A surface that mixes exposed hydrophobic patches with carboxylates poses a double problem: a binder has to cover the greasy parts without stranding the charges beside them. This site on archease, a protein from the Asgard group, is such a surface, built from helix, strand and loop. The binder is a 65-residue miniprotein that meets it with two helices. Every structure and binding effect described here is computed rather than measured.

Target sequence: MERGFKFHEHTADITIECWAPDLIEAFEQAAIATFEVILDTSTVAPKDTVDISVTGIDLEELLVEWIGELIALIDINSQFYSKFQVDHIEATLDGYLLEARALGEKIDHEKHDTRTEVKAMTYADMKIIQEPNRTTLWFTLDL

Starting binder, and the first lead: DEIEFVEKLVEIYKAYAKEYFKLVRELKRDPNADEEYIEEVDDIFTDYFYMYRVAARILIALRNQ

Backbone model:
Amino acid sequence: MERGFKFHEHTADITIECWAPDLIEAFEQAAIATFEVILDTSTVAPKDTVDISVTGIDLEELLVEWIGELIALIDINSQFYSKFQVDHIEATLDGYLLEARALGEKIDHEKHDTRTEVKAMTYADMKIIQEPNRTTLWFTLDL
Amino acid sequence: DEIEFVEKLVEIYKAYAKEYFKLVRELKRDPNADEEYIEEVDDIFTDYFYMYRVAARILIALRNQ
Repeated sequence: MERGFKFHEHTADITIECWAPDLIEAFEQAAIATFEVILDTSTVAPKDTVDISVTGIDLEELLVEWIGELIALIDINSQFYSKFQVDHIEATLDGYLLEARALGEKIDHEKHDTRTEVKAMTYADMKIIQEPNRTTLWFTLDL
Repeated sequence: DEIEFVEKLVEIYKAYAKEYFKLVRELKRDPNADEEYIEEVDDIFTDYFYMYRVAARILIALRNQ
């Protein structure tokens, strides 16, 4: 499969394995997978755009900042998101810069079919595997 | 006032979450670090990150009243 994700569940956390042809698309898959833990994203209309910019000293920190920012935006904007577009991941002197857009809408408890609260992204079991035509990410969410 | 107090809580919780995140990263790179201790620090990180989210939610609610 060219891209996708898979859940590995426990009582207090969930480990996500996701993959895509490259790093940018893998970060997009990580966001999609995270929100599929939270709710059925098909119930979220991708009508409002939020611009996102995060940095990390390495790709692991960048992934934590990426997913963490998306989780925090649920509270900051009172929104759920269903589409994620990573515009670029750029190497810098101090690490990496990620710039992206998330698309979603204001939370509506009558419309949105929620599943599980995700409290935070963690460093547990994190792994980034880059191959010529496939990037795989492993990460764990605290529930 | 209540808004200023909660604004400071948002800042403090976010800052603590960031510092504990950095510590987890450093511990993961240390071959001598105790795995049980790493898990404890990771839990502290996620607790502060969650408290930051709760404070942000309270702040938005206060501003919208």

The first variant changes the binder's arginine 53 to isoleucine and arginine 57 to asparagine, and its predicted affinity falls far below the current lead's. Both arginines, on the second helix, form salt bridges with target Asp75. Binder Arg53 also lies against target Ile71 and hydrogen bonds to the backbone of Val118 and Lys119. Neither replacement has that charge or reach, which may be why no reliable complex emerges.

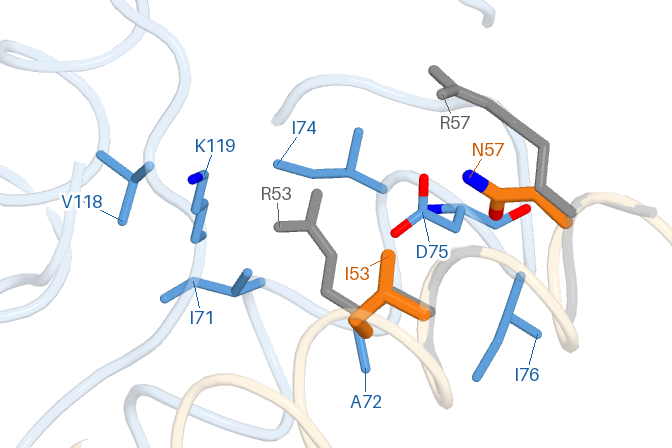
Arginine 53 to isoleucine and arginine 57 to asparagine, overlaid on the earlier pose near target Asp75, Val118 and Lys119, with old side chains gray, new ones orange and target residues blue. Each close-up shows one of several predicted models, with close polar atoms joined by dashes; the text follows the consensus of the predictions, so the two can differ.

For phenylalanine 45 to methionine with tyrosine 52 to tryptophan, the computed verdict is worse binding. Position 45 only grazes the target before and after, and the tryptophan rests on target Ala72 as the tyrosine did. Binder Lys18 even gains a salt bridge to target Glu65, so the contacts do not explain the decline.

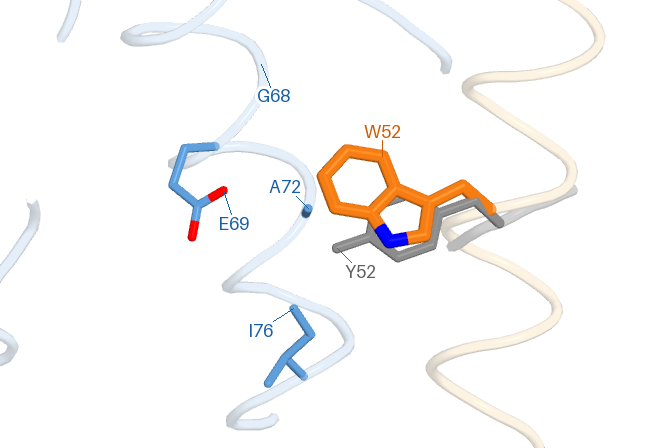
Tyrosine 52 to tryptophan, beside target Gly68, Glu69 and Ala72.

The model says phenylalanine 49 to methionine with tyrosine 50 to arginine greatly weakens the interface. Binder Phe49 covers target Gly68, Ile71 and Ala120, where small residues leave room for a flat ring, while binder Tyr50 lies along target Lys119 and hydrogen bonds to Glu117. With both rings gone, the binder cannot be placed with any certainty.

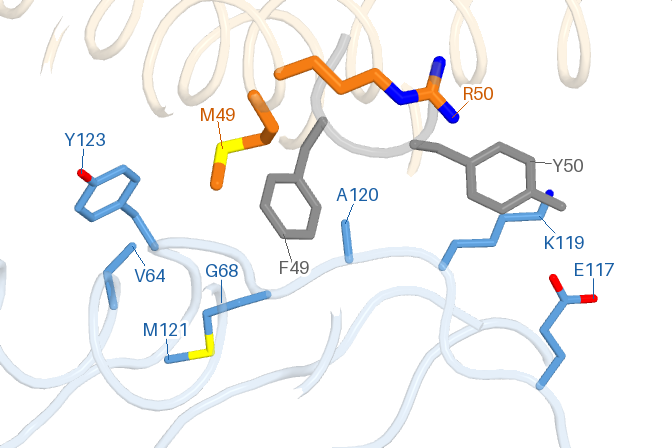
Phenylalanine 49 to methionine and tyrosine 50 to arginine, near target Gly68, Glu117, Lys119 and Ala120.

Changing arginine 29 to methionine and threonine 46 to tyrosine gives a much looser predicted hold. The arginine, on the first helix, pairs with target Asp58, and the threonine sits against target Ala120 and Thr122. The variant has no dependable pose to inspect, but lost charge or a ring crowding the threonine's place could be responsible.

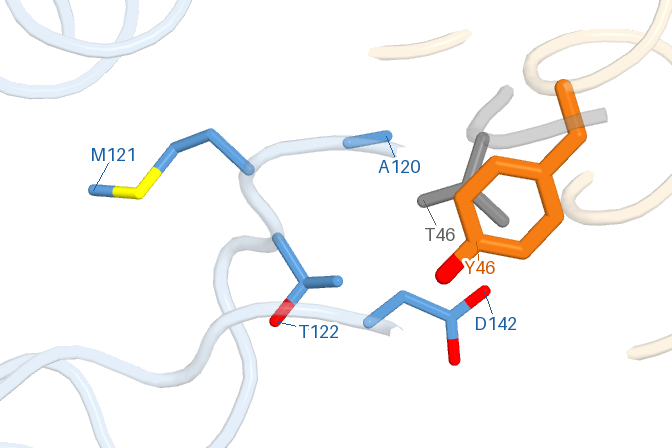
Threonine 46 to tyrosine, beside target Ala120, Met121 and Thr122.

With phenylalanine 21 to methionine, arginine 29 to glutamate and tyrosine 52 to arginine, predicted affinity sinks below the current lead's. The methionine keeps the ring's contacts with target Glu61 and Tyr123, exchanging Val64 for Glu65. The new arginine trades contact with target Ala72 for a salt bridge to Glu69. The glutamate, however, turns an attraction to target Asp58 into a repulsion, a plausible cost.

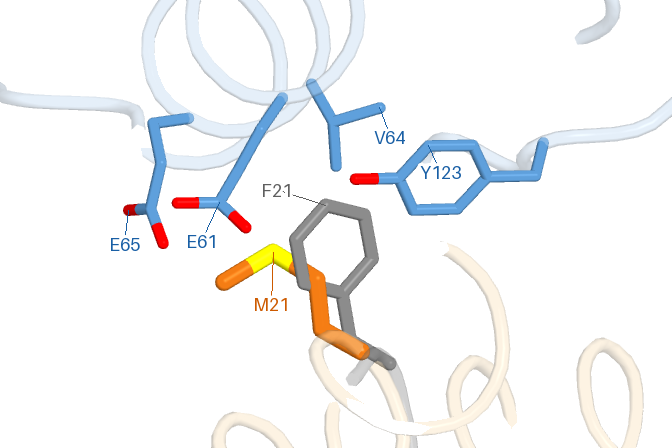
Phenylalanine 21 to methionine, among target Glu61, Val64, Glu65 and Tyr123.

The computed verdict on tyrosine 52 to phenylalanine with arginine 53 to valine is much worse binding. The first substitution removes only a hydroxyl from the ring over target Ala72. The second removes the guanidinium linking target Asp75 to the backbone of Val118 and Lys119, and seems the likelier reason that no convincing complex forms.

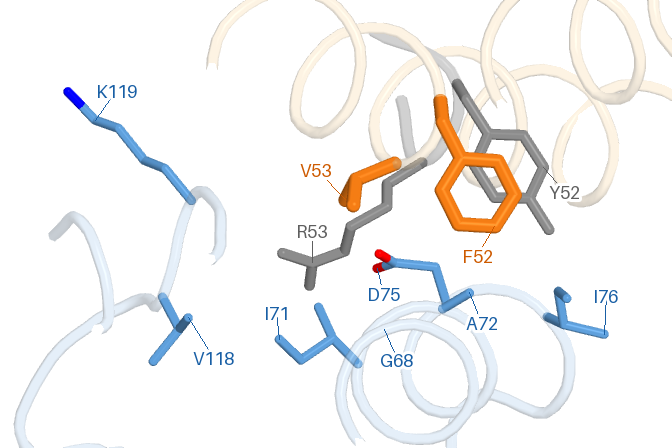
Arginine 53 to valine and tyrosine 52 to phenylalanine, near target Ala72, Asp75, Val118 and Lys119.

According to the model, isoleucine 12 to glutamate, glutamate 39 to lysine and isoleucine 60 to tyrosine together greatly strengthen the interface. Positions 12 and 39 make no lasting target contact either way. At position 60, the isoleucine only brushes target Asp75 and Ile76, whereas the longer tyrosine lies against Asn77 and Ser78. Binder Ala56 also settles onto target Asp75 and Ile76, although binder Asp42 loses its hydrogen bond to the target's Tyr123 backbone. Wider coverage is a reasonable explanation, but the tyrosine is not tested alone. All three substitutions carry forward in the new lead.

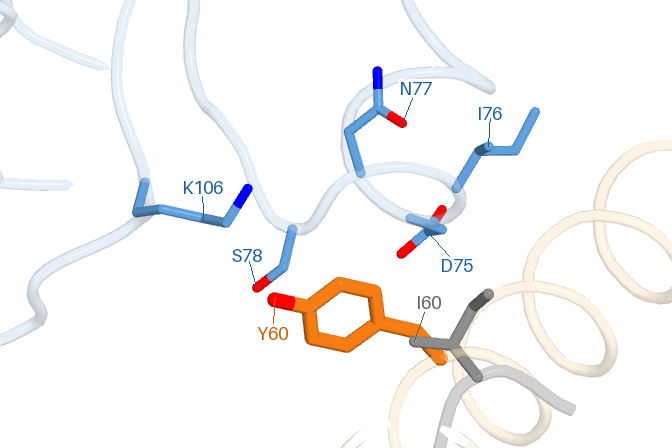
Isoleucine 60 to tyrosine, beside target Ile76, Asn77 and Ser78.

Next come aspartate 42 to proline, phenylalanine 45 to alanine and arginine 53 to glutamate, and the predicted hold is far looser. Positions 42 and 45 make only glancing contacts around target Thr122, but proline can disrupt their helix, and the glutamate would put negative charge beside target Asp75. No trustworthy pose remains to separate these effects.

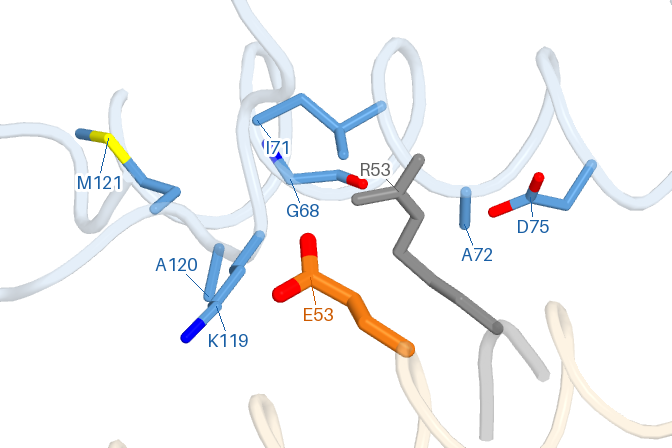
Arginine 53 to glutamate, near target Ile71, Asp75 and Lys119.

The variant with alanine 56 to phenylalanine and arginine 57 to tyrosine drops far below the current lead in predicted affinity. The alanine fits closely against target Asp75 and Ile76, and the arginine offers Asp75 a countercharge. Two neutral rings may crowd that spot while removing the salt bridge, though the model finds no clear arrangement.

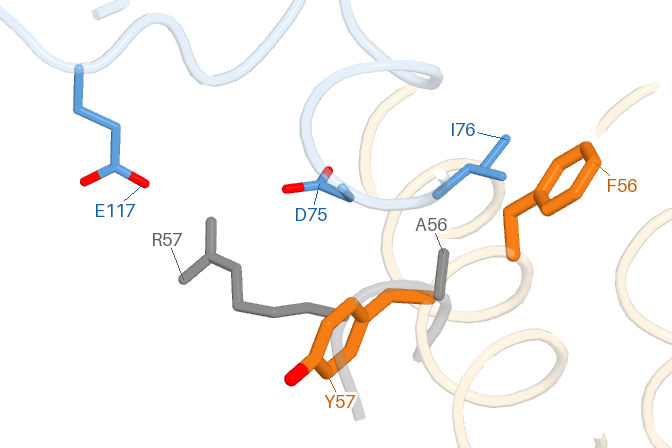
Alanine 56 to phenylalanine and arginine 57 to tyrosine, beside target Asp75 and Ile76.

For arginine 25 to glutamine with arginine 53 to tryptophan, the computed verdict is far worse binding, with the binder's placement unresolved. Binder Arg25 touches target Ile57 and Tyr123 and pairs with Glu61, a salt bridge glutamine cannot make. Tryptophan is large but cannot pair with target Asp75, so bulk appears to be no substitute at position 53.

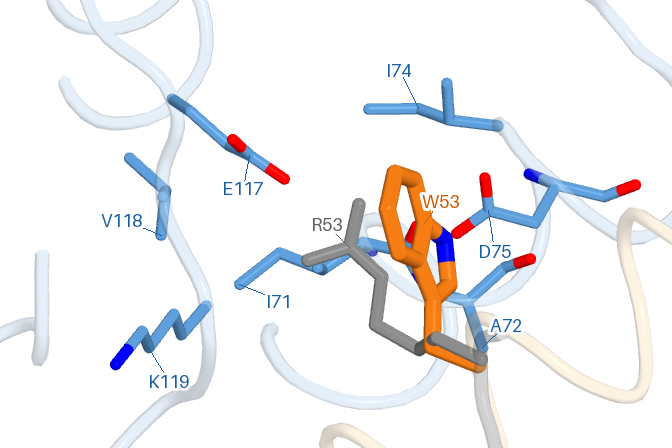
Arginine 53 to tryptophan, overlaid on the earlier pose near target Ile71, Asp75 and Lys119.

The model says arginine 29 to tyrosine, arginine 53 to glutamine and tyrosine 60 to lysine severely weaken the interface, leaving no credible pose. Glutamine can still donate hydrogen bonds, but it is shorter than arginine and neutral toward target Asp75. The partner for target Asp58 and the ring over Asn77 and Ser78 go too, so the cause cannot be pinned down.

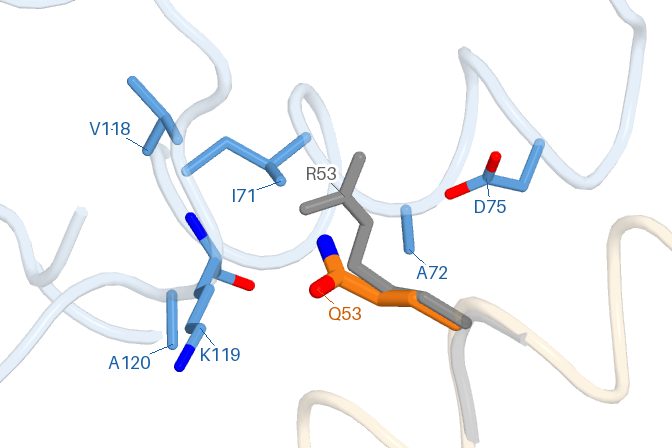
Arginine 53 to glutamine, overlaid on the earlier pose near target Asp75, Val118 and Lys119.

Changing phenylalanine 21 to methionine and lysine 28 to glutamine gives a much tighter predicted hold. The methionine retains target Glu61, Val64 and Tyr123, adds Glu65, and makes a backbone hydrogen bond with Tyr123. The glutamine leans on that tyrosine as the lysine did. Nearby, binder Arg25 gives up target Ile57 and switches its salt bridge from Glu61 to Asp58, while binder Lys22 takes up Glu61. Binder Tyr50 loses its packing against target Glu117.

A flexible side chain may let the first helix seat better, but the same methionine appeared in a weaker variant earlier, so its companions evidently matter. Both substitutions carry forward in the new lead.

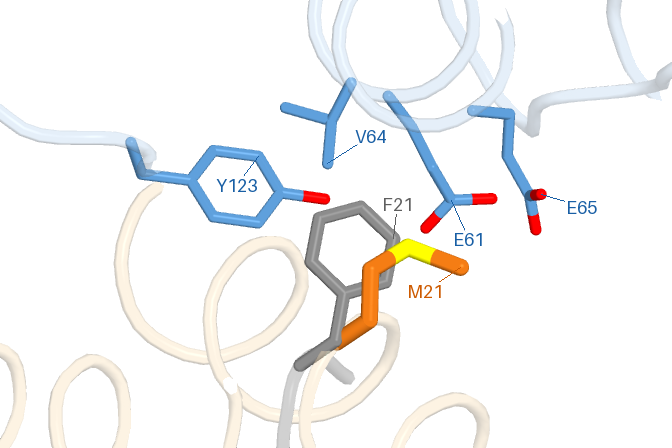
Phenylalanine 21 to methionine, with target Glu61, Val64, Glu65 and Tyr123 around it.

With phenylalanine 49 to tryptophan, alanine 56 to tyrosine and arginine 57 to tyrosine, predicted affinity falls below the current lead's. The tryptophan hydrogen bonds to the target's Gly68 backbone but loses Ile71. Binder Tyr56 keeps only target Ile76, and binder Tyr57 merely skims target Asp75, with no salt bridge. Binder Tyr60 also slips off target Asn77, suggesting that the added bulk disturbs this end of the helix.

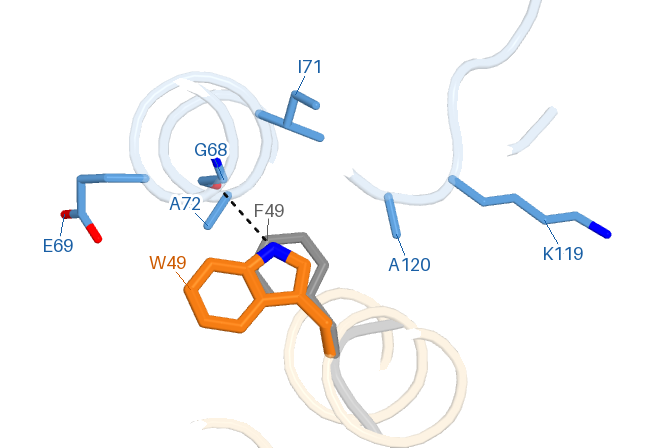
Phenylalanine 49 to tryptophan, near target Gly68, Ile71, Ala72 and Ala120.

The computed verdict on arginine 29 to lysine with tyrosine 50 to lysine is essentially unchanged binding. Binder Lys29 preserves the salt bridge to target Asp58. Binder Lys50 lies along target Lys119, as the ring did, and adds a salt bridge to Asp142. Both positions seem to tolerate lysine, but the current lead stays.

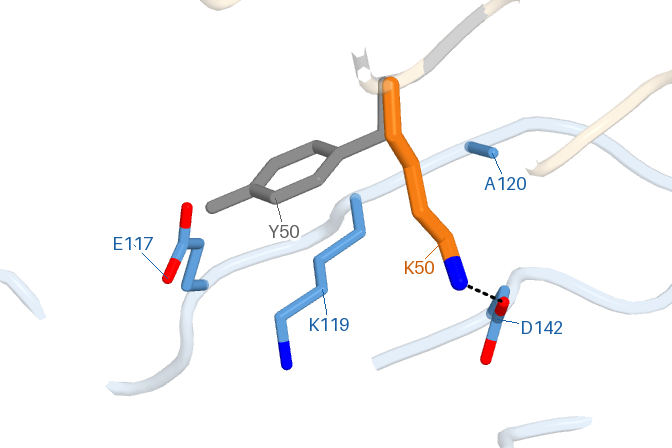
Tyrosine 50 to lysine, near target Lys119 and Asp142.

In the model, lysine 18 to glutamate, arginine 25 to methionine and tyrosine 50 to leucine greatly weaken the interface. The glutamate faces target Glu65 with like charge where the lysine formed a salt bridge. The methionine touches target Glu60, Glu61, Val64 and Tyr123 but forfeits the arginine's bridges to Asp58 and Glu60. The leucine still meets target Lys119. Hydrogen bonds to target Tyr123 from binder Met21 and Asp42 disappear, though binder Gln28 gains one. Poorer charge matching is the likeliest explanation.

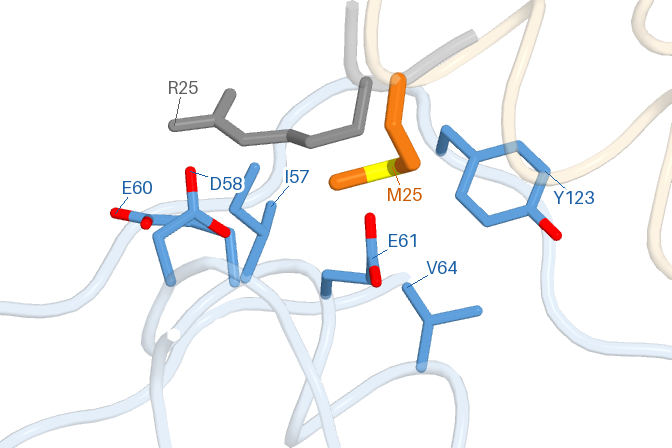
Arginine 25 to methionine, among target Asp58, Glu60, Glu61 and Tyr123.

Changing phenylalanine 49 to isoleucine and tyrosine 60 to asparagine leaves the predicted hold far looser. The isoleucine retains target Ala120 but no longer covers Gly68, Ile71 or Ala72. The asparagine exchanges the ring's packing for hydrogen bonds to target Ser78 and the backbone of Asp75 and Ile76. These apparently do not repay the surface lost with the two rings.

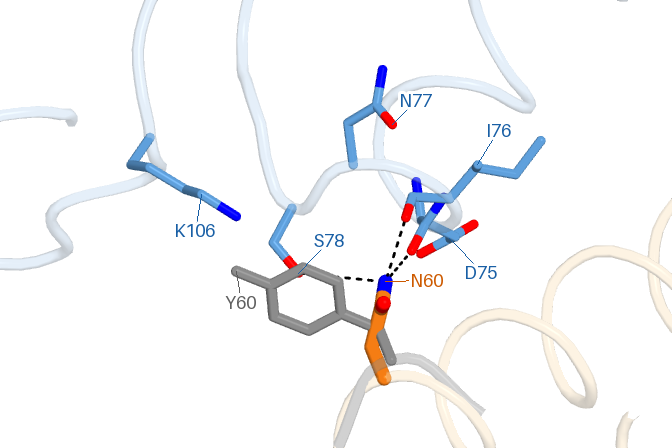
Tyrosine 60 to asparagine, beside target Asp75, Ile76, Asn77 and Ser78.

The best design overall is the current lead, predicted to bind far better than the start and with a confidently modelled interface. It carries isoleucine 12 to glutamate, phenylalanine 21 to methionine, lysine 28 to glutamine, glutamate 39 to lysine and isoleucine 60 to tyrosine.

Final binder: DEIEFVEKLVEEYKAYAKEYMKLVRELQRDPNADEEYIKEVDDIFTDYFYMYRVAARILYALRNQ

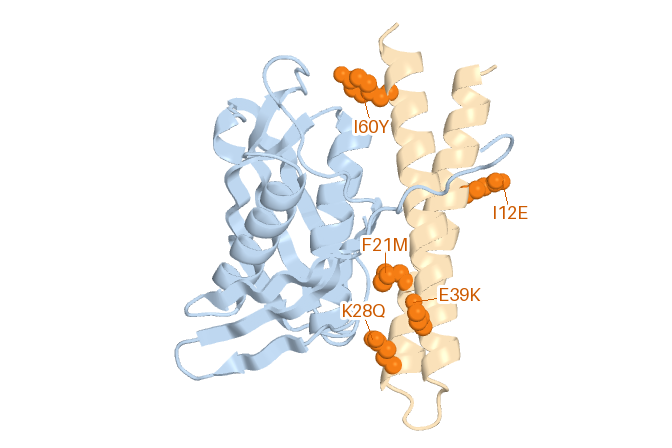
The whole final complex, with the target pale blue, the binder pale orange and side chains that differ from the start as orange spheres.

The predictions favor positive charge facing this target's carboxylates. Binder Arg53 and Arg57 pair with target Asp75, and every variant lacking Arg53 fares far worse, although each carries other substitutions too. On the first helix, binder Lys18, Lys22, Arg25 and a basic residue at 29 answer target Glu65, Glu61, Glu60 and Asp58.

Between the charges, the predictions favor close packing: binder Phe49 over the target's Gly68 patch, compact residues at binder positions 46 and 56, and binder Tyr60 against target Asn77 and Ser78. Binder Met21 and Gln28 work as a pair around target Tyr123, while binder position 50 appears to accept tyrosine or lysine. They disfavor acidic side chains facing the target's acids, neutral replacements for the bridging arginines, large rings at 46 or 56, and smaller non-aromatic residues in place of the rings at 49 and 60.